Mutating a minibinder against an HTH hxlR-type domain-containing protein

The surface this binder covers on its target, an HTH hxlR-type domain-containing protein, has three parts: a helix that mixes arginines with hydrophobic side chains, neighboring strands, and a loop rich in proline. The binder is 92 residues long and meets this surface with two helices. All structures and binding changes described here are computed predictions, not measurements.

Target sequence: MKKITSKSGCAVETTLSVIGGTWKPIILFRLLLGKMRFMQLAHSIPSVTQRMLTLQLRELECDGVILRTIYPEVPPRVEYELTELGFSLQPILEMMNDWGRNYQKINEVSNDNLDIT

Starting binder: GLRRELREHILMFQEDTEELIVLLQTKARYQRLLRQARPGSPAAREYIRQIRRAFMWERQFIASIAALAREIGETIARIARGEDDGADDDDN

Backbone model:
């Protein structure tokens, strides 16, 4: 686990230094379901490029929230899974998802009301 | 900037290298199994197939690693020429 100091004095900055950005919370959310291979993750997040996914996964591994395992196959099989630290993020990730779903419902209801004929 | 790009290429280089090492160990294991197998058996044919696939993937990994090494070298040269537009030159 890397030591990170907050420049703003708010611990939310520390959390964002680990899981900030578009892709990292999504990757972690997918891995809550279990270990996944690279292409499984890539297909579950179709808007991310494979180069970007590789970078994101390496950064998450360096921060200690995921584990990468290389199995001796041809070609080698690489799998990713959450560490114990990574699983500790589960309540945060679930709350982010719940908030997002609710926000979508608010916008959907508003659009339906505007489209009443 | 150039220093973030450099770190990205170094990480990709390390990953490809780690996977190549595992591939070479796997190839060696199949070569050992082939030496122990009865010639012409279904097992021997499968080991030959895996060894051929391992050689194909080995070339692809080597090509990728070589390309990343060139990118790393070029990025380092650009930083050395002062082309890095980062806020702090102490981030070498």
């Amino acid at each position: 686990m890397k030591k990170i100091t907050s420049k703003s004095g708010c611990a939310v900055e520390t959390t964002l230094s680990v899981i900030g950005g578009t892709w990292k919370p999504i990757i972690l959310f997918r891995l809550l379901l279990g270990k996944m291979r690279f292409m499984q993750l890539a297909h579950s997040i179709p808007s991310v490029t494979q180069r970007m996914l590789t970078l994101q996964l390496r950064e998450l591994e360096c921060d200690g929230v995921i584990l990468r395992t290389i199995y001796p196959e041809v070609p080698p099989r690489v799998e990713y899974e959450l560490t114990e630290l990574g699983f500790s993020l589960q309540p945060i990730l679930e709350m982010m998802n719940d908030w997002g779903r609710n926000y979508q419902k608010i916008n959907e209801v508003s659009n339906d009301n505007l489209d009443i004929t | 900037g150039l220093r973030r790009e450099l770190r990205e290429h170094i990480l990709m280089f390390q990953e490809d290298t780690e996977e190549l090492i595992v591939l070479l160990q796997t190839k060696a294991r199949y070569q050992r199994l082939l030496r122990q197998a009865r010639p012409g058996s279904p097992a021997a044919r499968e080991y030959i197939r895996q060894i051929r696939r391992a050689f194909m993937w080995e070339r692809q990994f080597i090509a990728s690693i070589a390309a990343l090494a060139r990118e790393i070298g070029e990025t380092i040269a650009r930083i050395a020429r002062g082309e890095d537009d980062g806020a702090d030159d102490d981030d070498n």

Every mutation is in the binder. Each variant is built on and compared with the working design, meaning the best one so far.

1. L23D replaces a leucine on the binder's first helix that rests against Val74 and Pro76 of the target loop. The mutation is predicted to be very damaging, and the starting design stays. The variant has no reliable bound arrangement, probably because aspartate removes a hydrophobic contact and puts a charge against side chains that cannot compensate for its lost water.

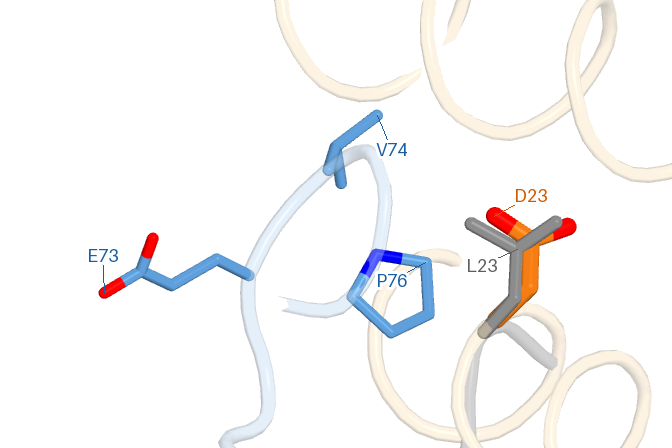
L23D overlaid on the earlier pose near target Glu73, Val74 and Pro76, with the old side chain gray, the new one orange and target residues blue. Only one of the repeated predictions is pictured each time, with dashes for its possible hydrogen bonds; some don't hold up in repeat predictions, and the text doesn't count them.

2. R53F changes an arginine on the second helix that lies against target Val74 and hydrogen bonds to its backbone. This is expected to hurt badly and is dropped. The binder can no longer be placed with confidence. Phenylalanine offers hydrophobic surface but no donor in its side chain, so the missing hydrogen bond is a likely cause.

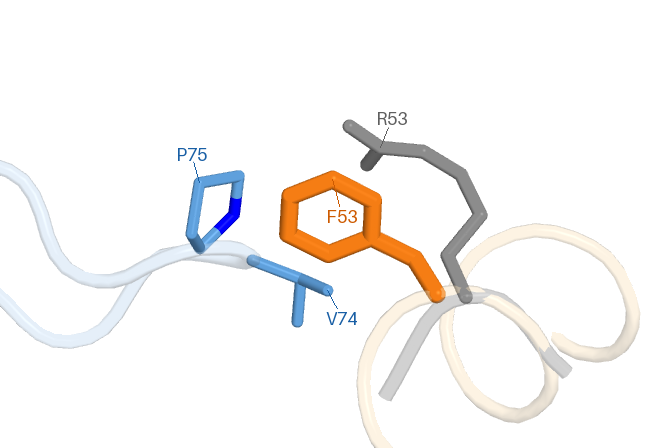
R53F overlaid on the earlier pose, with target Val74 and Pro75.

3. H9L and W57Y come together. Binder His9 has no consistent target contact, while Trp57 sits against target Pro75. The pair is computed to be favorable and enters the working design. Tyr57 covers both Val74 and Pro75 of the target, and Leu9 just grazes target Arg51. Elsewhere, binder Tyr30 reaches target Val74, and binder Glu71 forms a salt bridge with target Arg51. The smaller aromatic ring may fit the loop better, but neither mutation can be credited alone.

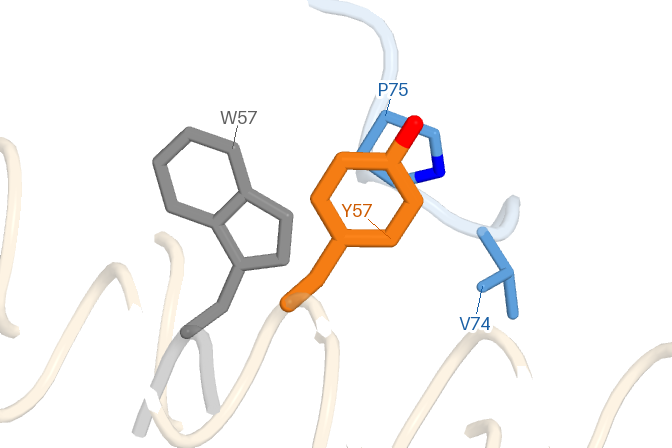
W57Y beside target Val74 and Pro75.

4. E8Q alters a glutamate lying against target Arg51 and Leu55, and R53W replaces the arginine bonded to the backbone of target Val74. Together they are predicted to be damaging, so neither is kept. Both new side chains only brush those partners, and binder Val22 loses target Pro76. Losing the backbone hydrogen bond again seems a plausible cause, although Gln8 may contribute.

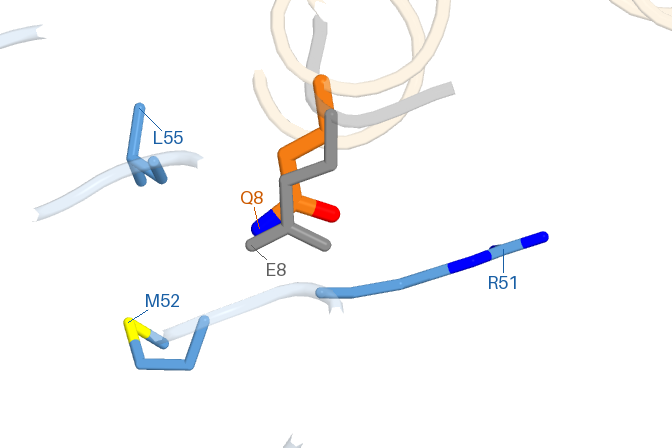
E8Q with target Arg51, Met52 and Leu55.

5. Y57D and E71G remove the ring covering target Val74 and Pro75 and the carboxylate paired with target Arg51. The result is computed to be strongly unfavorable, and the working design stands. No dependable complex emerges. Aspartate is a poor match for a nonpolar loop, while glycine gives up the salt bridge and tends to loosen helices, so either could be responsible.

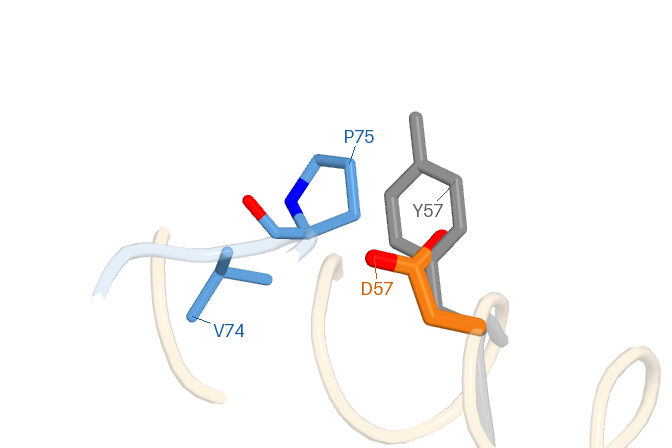
Y57D overlaid on the earlier pose, with target Val74 and Pro75.

6. L11A shortens a first-helix leucine that leans on target Arg58. It is expected to help a great deal and is carried forward. Ala11 sits against target Thr54 and Leu55. Binder Arg4 and Glu8 gain contact with target Met52, and binder Arg7 with target Leu55. At the loop, binder Val22 loses target Pro76, and binder Thr26 loses target Glu73 and Val74. The small methyl group probably lets the binder settle closer to the target helix, which seems to outweigh those losses.

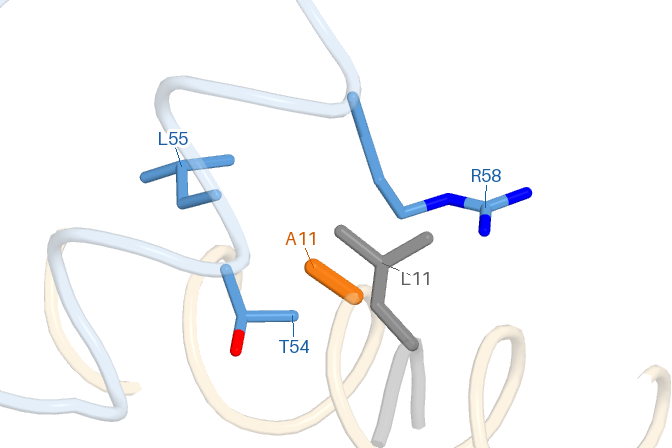
L11A among target Thr54, Leu55 and Arg58.

7. Q25R changes a glutamine with no lasting target contact, and R53K changes the arginine that holds target Val74. The combination is predicted to be tolerated, with no clear gain, and is not adopted. Arg25 also finds no steady partner, while Lys53 keeps both the packing and the backbone hydrogen bond, suggesting that another flexible donor can serve. Binder Ala11 picks up target Arg58, and binder Tyr57 loses target Val74.

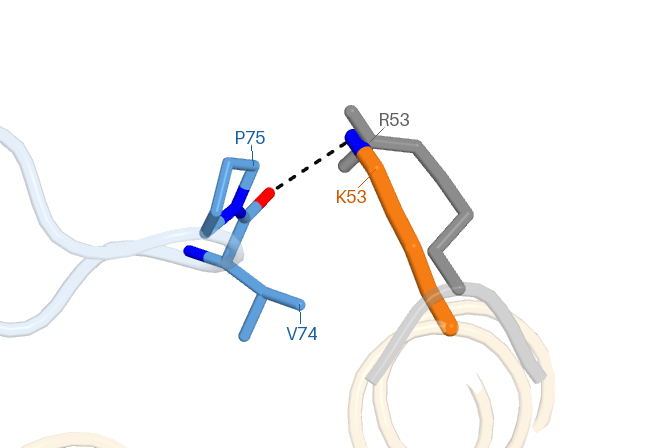
R53K next to target Val74 and Pro75.

8. E15N replaces a first-helix glutamate that forms salt bridges with target Arg58 and Arg68. The mutation is predicted to be advantageous and joins the working design. Asn15 hydrogen bonds to target Arg58 and lies against target Arg68. Binder Ala11 gains target Arg58, and the salt bridge from binder Glu19 to target Arg68, seen at the start, returns. Binder Glu8 loses target Met52. A shorter side chain may fit better by the arginines and leave them freer to meet neighboring binder residues.

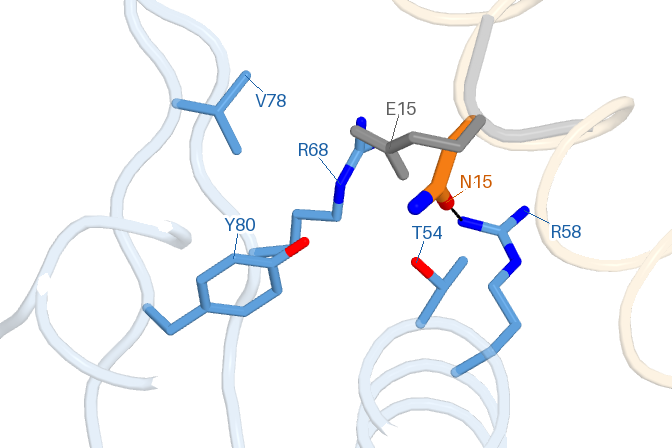
E15N with target Thr54, Arg58, Arg68, Val78 and Tyr80.

9. I62T and S64E alter second-helix residues that have no regular contact with the target. They are computed to be neutral and are left out. Neither new side chain engages the target, which probably explains why the added polarity matters so little.

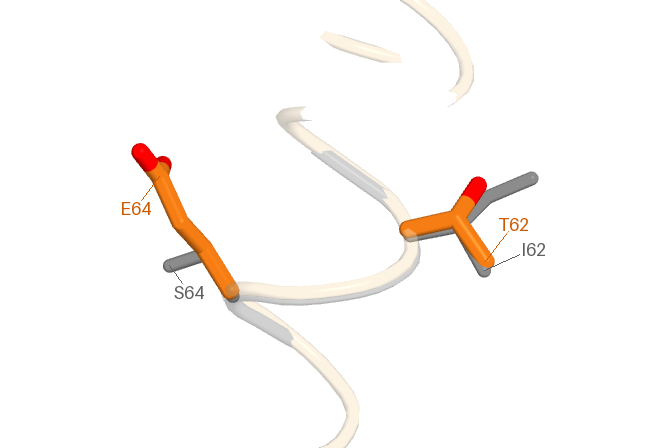
I62T and S64E, with no target residue near enough to draw.

10. E8P changes the glutamate against target Arg51 and Leu55. Alongside it, E19K changes one that pairs with target Arg68 and rests on Ile70 and Val78 in the target strands. This variant is expected to hurt severely and is discarded. Its placement is too uncertain to read contacts from. Proline can disrupt the first helix, and lysine would face a positive arginine, but the two effects cannot be separated.

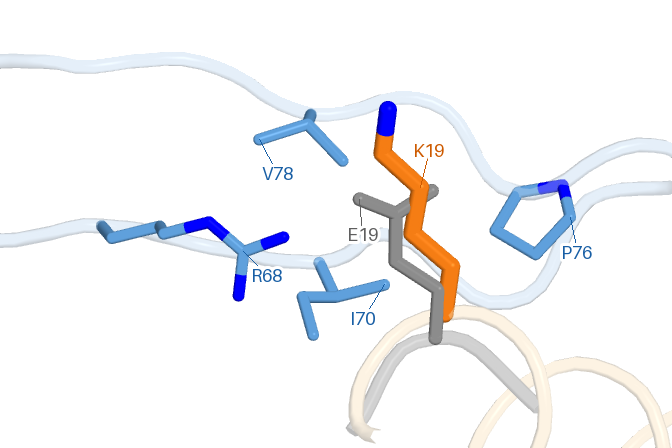
E19K overlaid on the earlier pose, with target Arg68, Ile70, Pro76 and Val78.

11. R53K, now alone, swaps the arginine that touches target Val74 and bonds to its backbone. Lysine is predicted to be tolerated, and the working design keeps arginine. Both interactions survive. Set beside the aromatic replacements, this suggests that the position needs a long, flexible donor able to reach the backbone carbonyl.

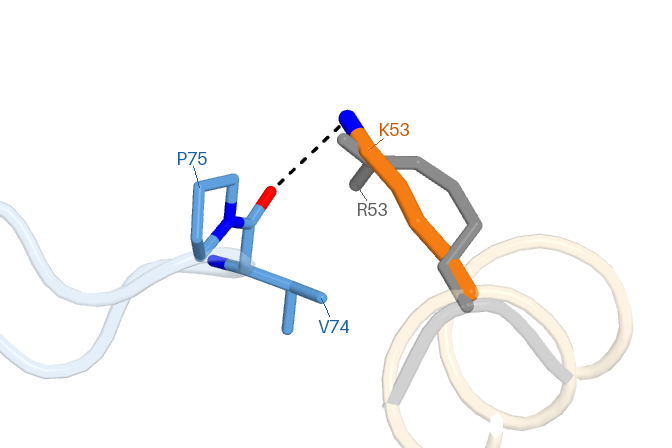
R53K with target Val74 and Pro75.

12. E8M puts methionine where glutamate lies along target Arg51 and Leu55. The change is computed to be neutral and is not retained. Met8 keeps those contacts and adds target Met52, while binder Glu5 forms a salt bridge with target Arg51. A negative charge at binder position 8 thus appears dispensable, perhaps because these new contacts make up for it.

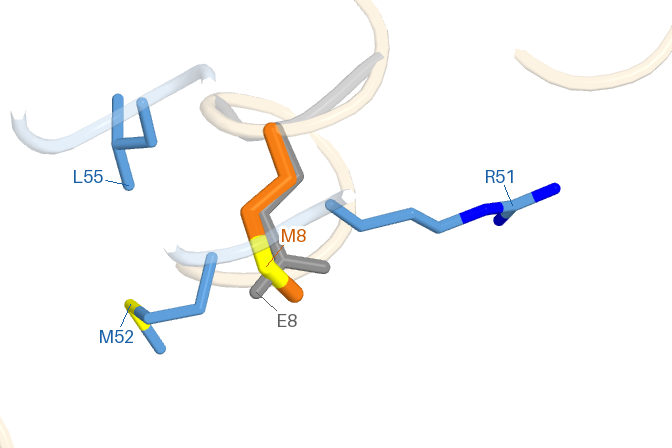
E8M beside target Arg51, Met52 and Leu55.

13. N15D changes the asparagine that hydrogen bonds to target Arg58 and touches target Arg68. It is expected neither to help nor to hurt, so Asn15 stays. Asp15 makes salt bridges with both arginines, while binder Gln14 loses its hydrogen bond and packing with target Arg58. Since aspartate matches asparagine and asparagine outdoes glutamate in the predictions, length seems to matter more here than charge.

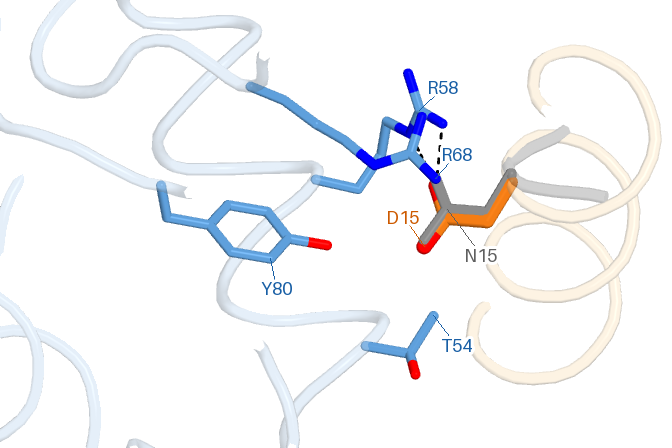
N15D with target Thr54, Arg58, Arg68 and Tyr80.

14. Q50F replaces a second-helix glutamine that only skims target Val74. The ring is predicted to be tolerated without benefit, and is not kept. Phe50 makes fuller contact with that valine, but binder Arg29 loses its hydrogen bond to the backbone of target Pro72. The gain and loss may cancel.

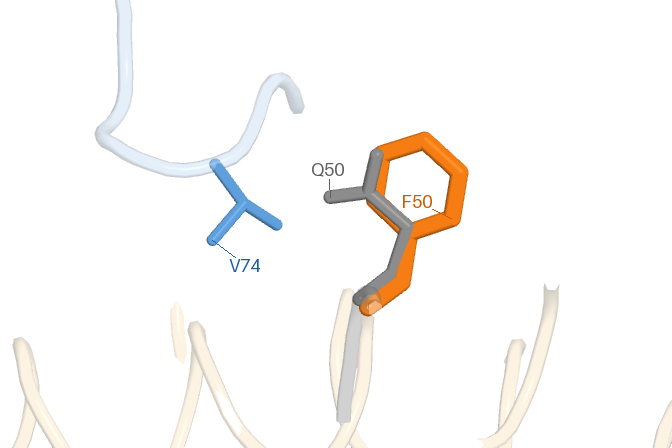
Q50F near target Val74.

15. L9F enlarges the leucine that grazes target Arg51. Computed binding is about unchanged, and Leu9 remains. Phe9 lies against the arginine, which loses its salt bridge with binder Glu71, so one interaction apparently substitutes for another.

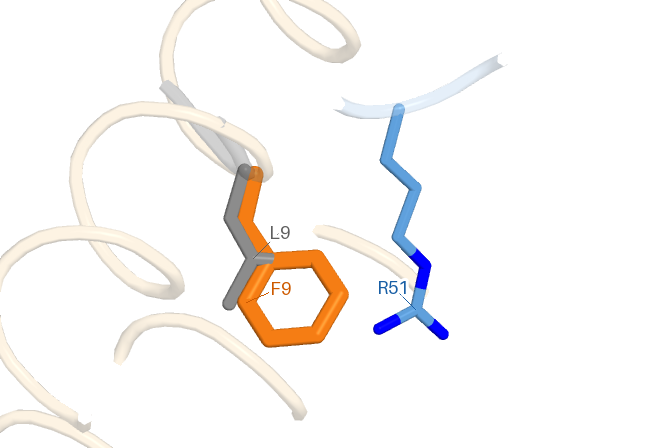
L9F near target Arg51.

16. Q50M puts methionine in place of the glutamine at the edge of target Val74. This too is predicted to be tolerated, leaving the working design as it is. Met50 contacts the valine while binder Ala54 loses it, which suggests that packing is redistributed with little net gain.

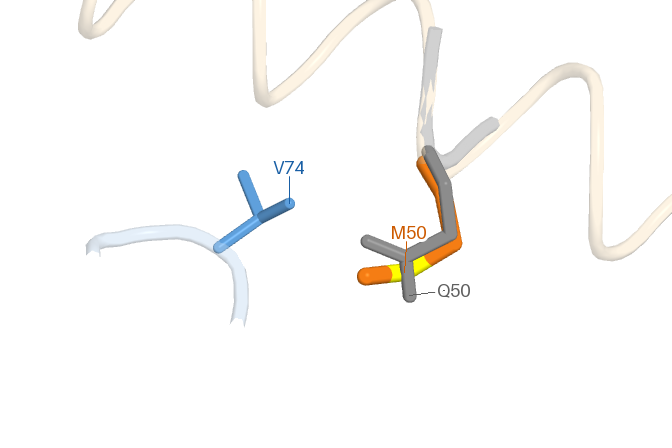
Q50M beside target Val74.

The best design overall carries H9L, L11A, E15N and W57Y. It is predicted to bind far better than the start, and its interface is modelled with confidence.

Final binder: GLRRELRELIAMFQNDTEELIVLLQTKARYQRLLRQARPGSPAAREYIRQIRRAFMYERQFIASIAALAREIGETIARIARGEDDGADDDDN

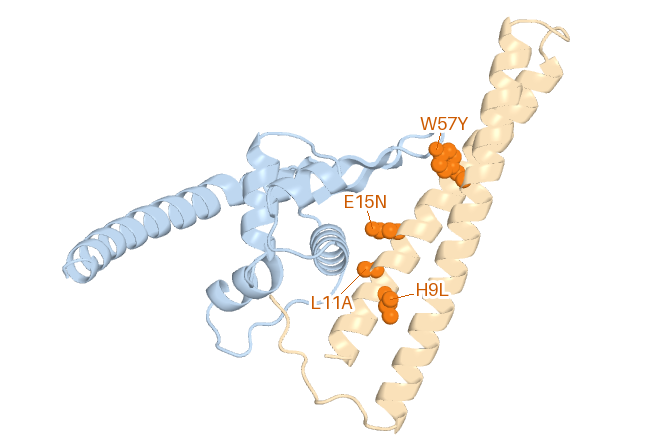
The whole final complex, with the target pale blue, the binder pale orange and side chains that differ from the start as orange spheres.

Against the target helix, the predictions favor a small side chain at binder position 11, where alanine meets target Thr54, Leu55 and Arg58. They favor a short polar one, asparagine or aspartate, at position 15. Binder position 8 accepts glutamate or methionine. The target's arginines are matched by acidic binder residues: Glu18 with target Arg58 and Arg68, Glu19 with target Arg68, and Glu71 with target Arg51.

At the target loop, the predictions favor nonpolar cover for Val74, Pro75 and Pro76, supplied by binder Leu23 and an aromatic ring at position 57, tyrosine in the best design. Arginine or lysine at binder position 53 provides the hydrogen bond to the loop backbone. Extra hydrophobic surface at positions 9 and 50 brings no predicted gain. The clearest things to avoid are aspartate at 23 and phenylalanine at 53. Tryptophan at 53, aspartate at 57, glycine at 71, lysine at 19, and proline or glutamine at 8 also belong to disfavored variants, though each appears only alongside another mutation.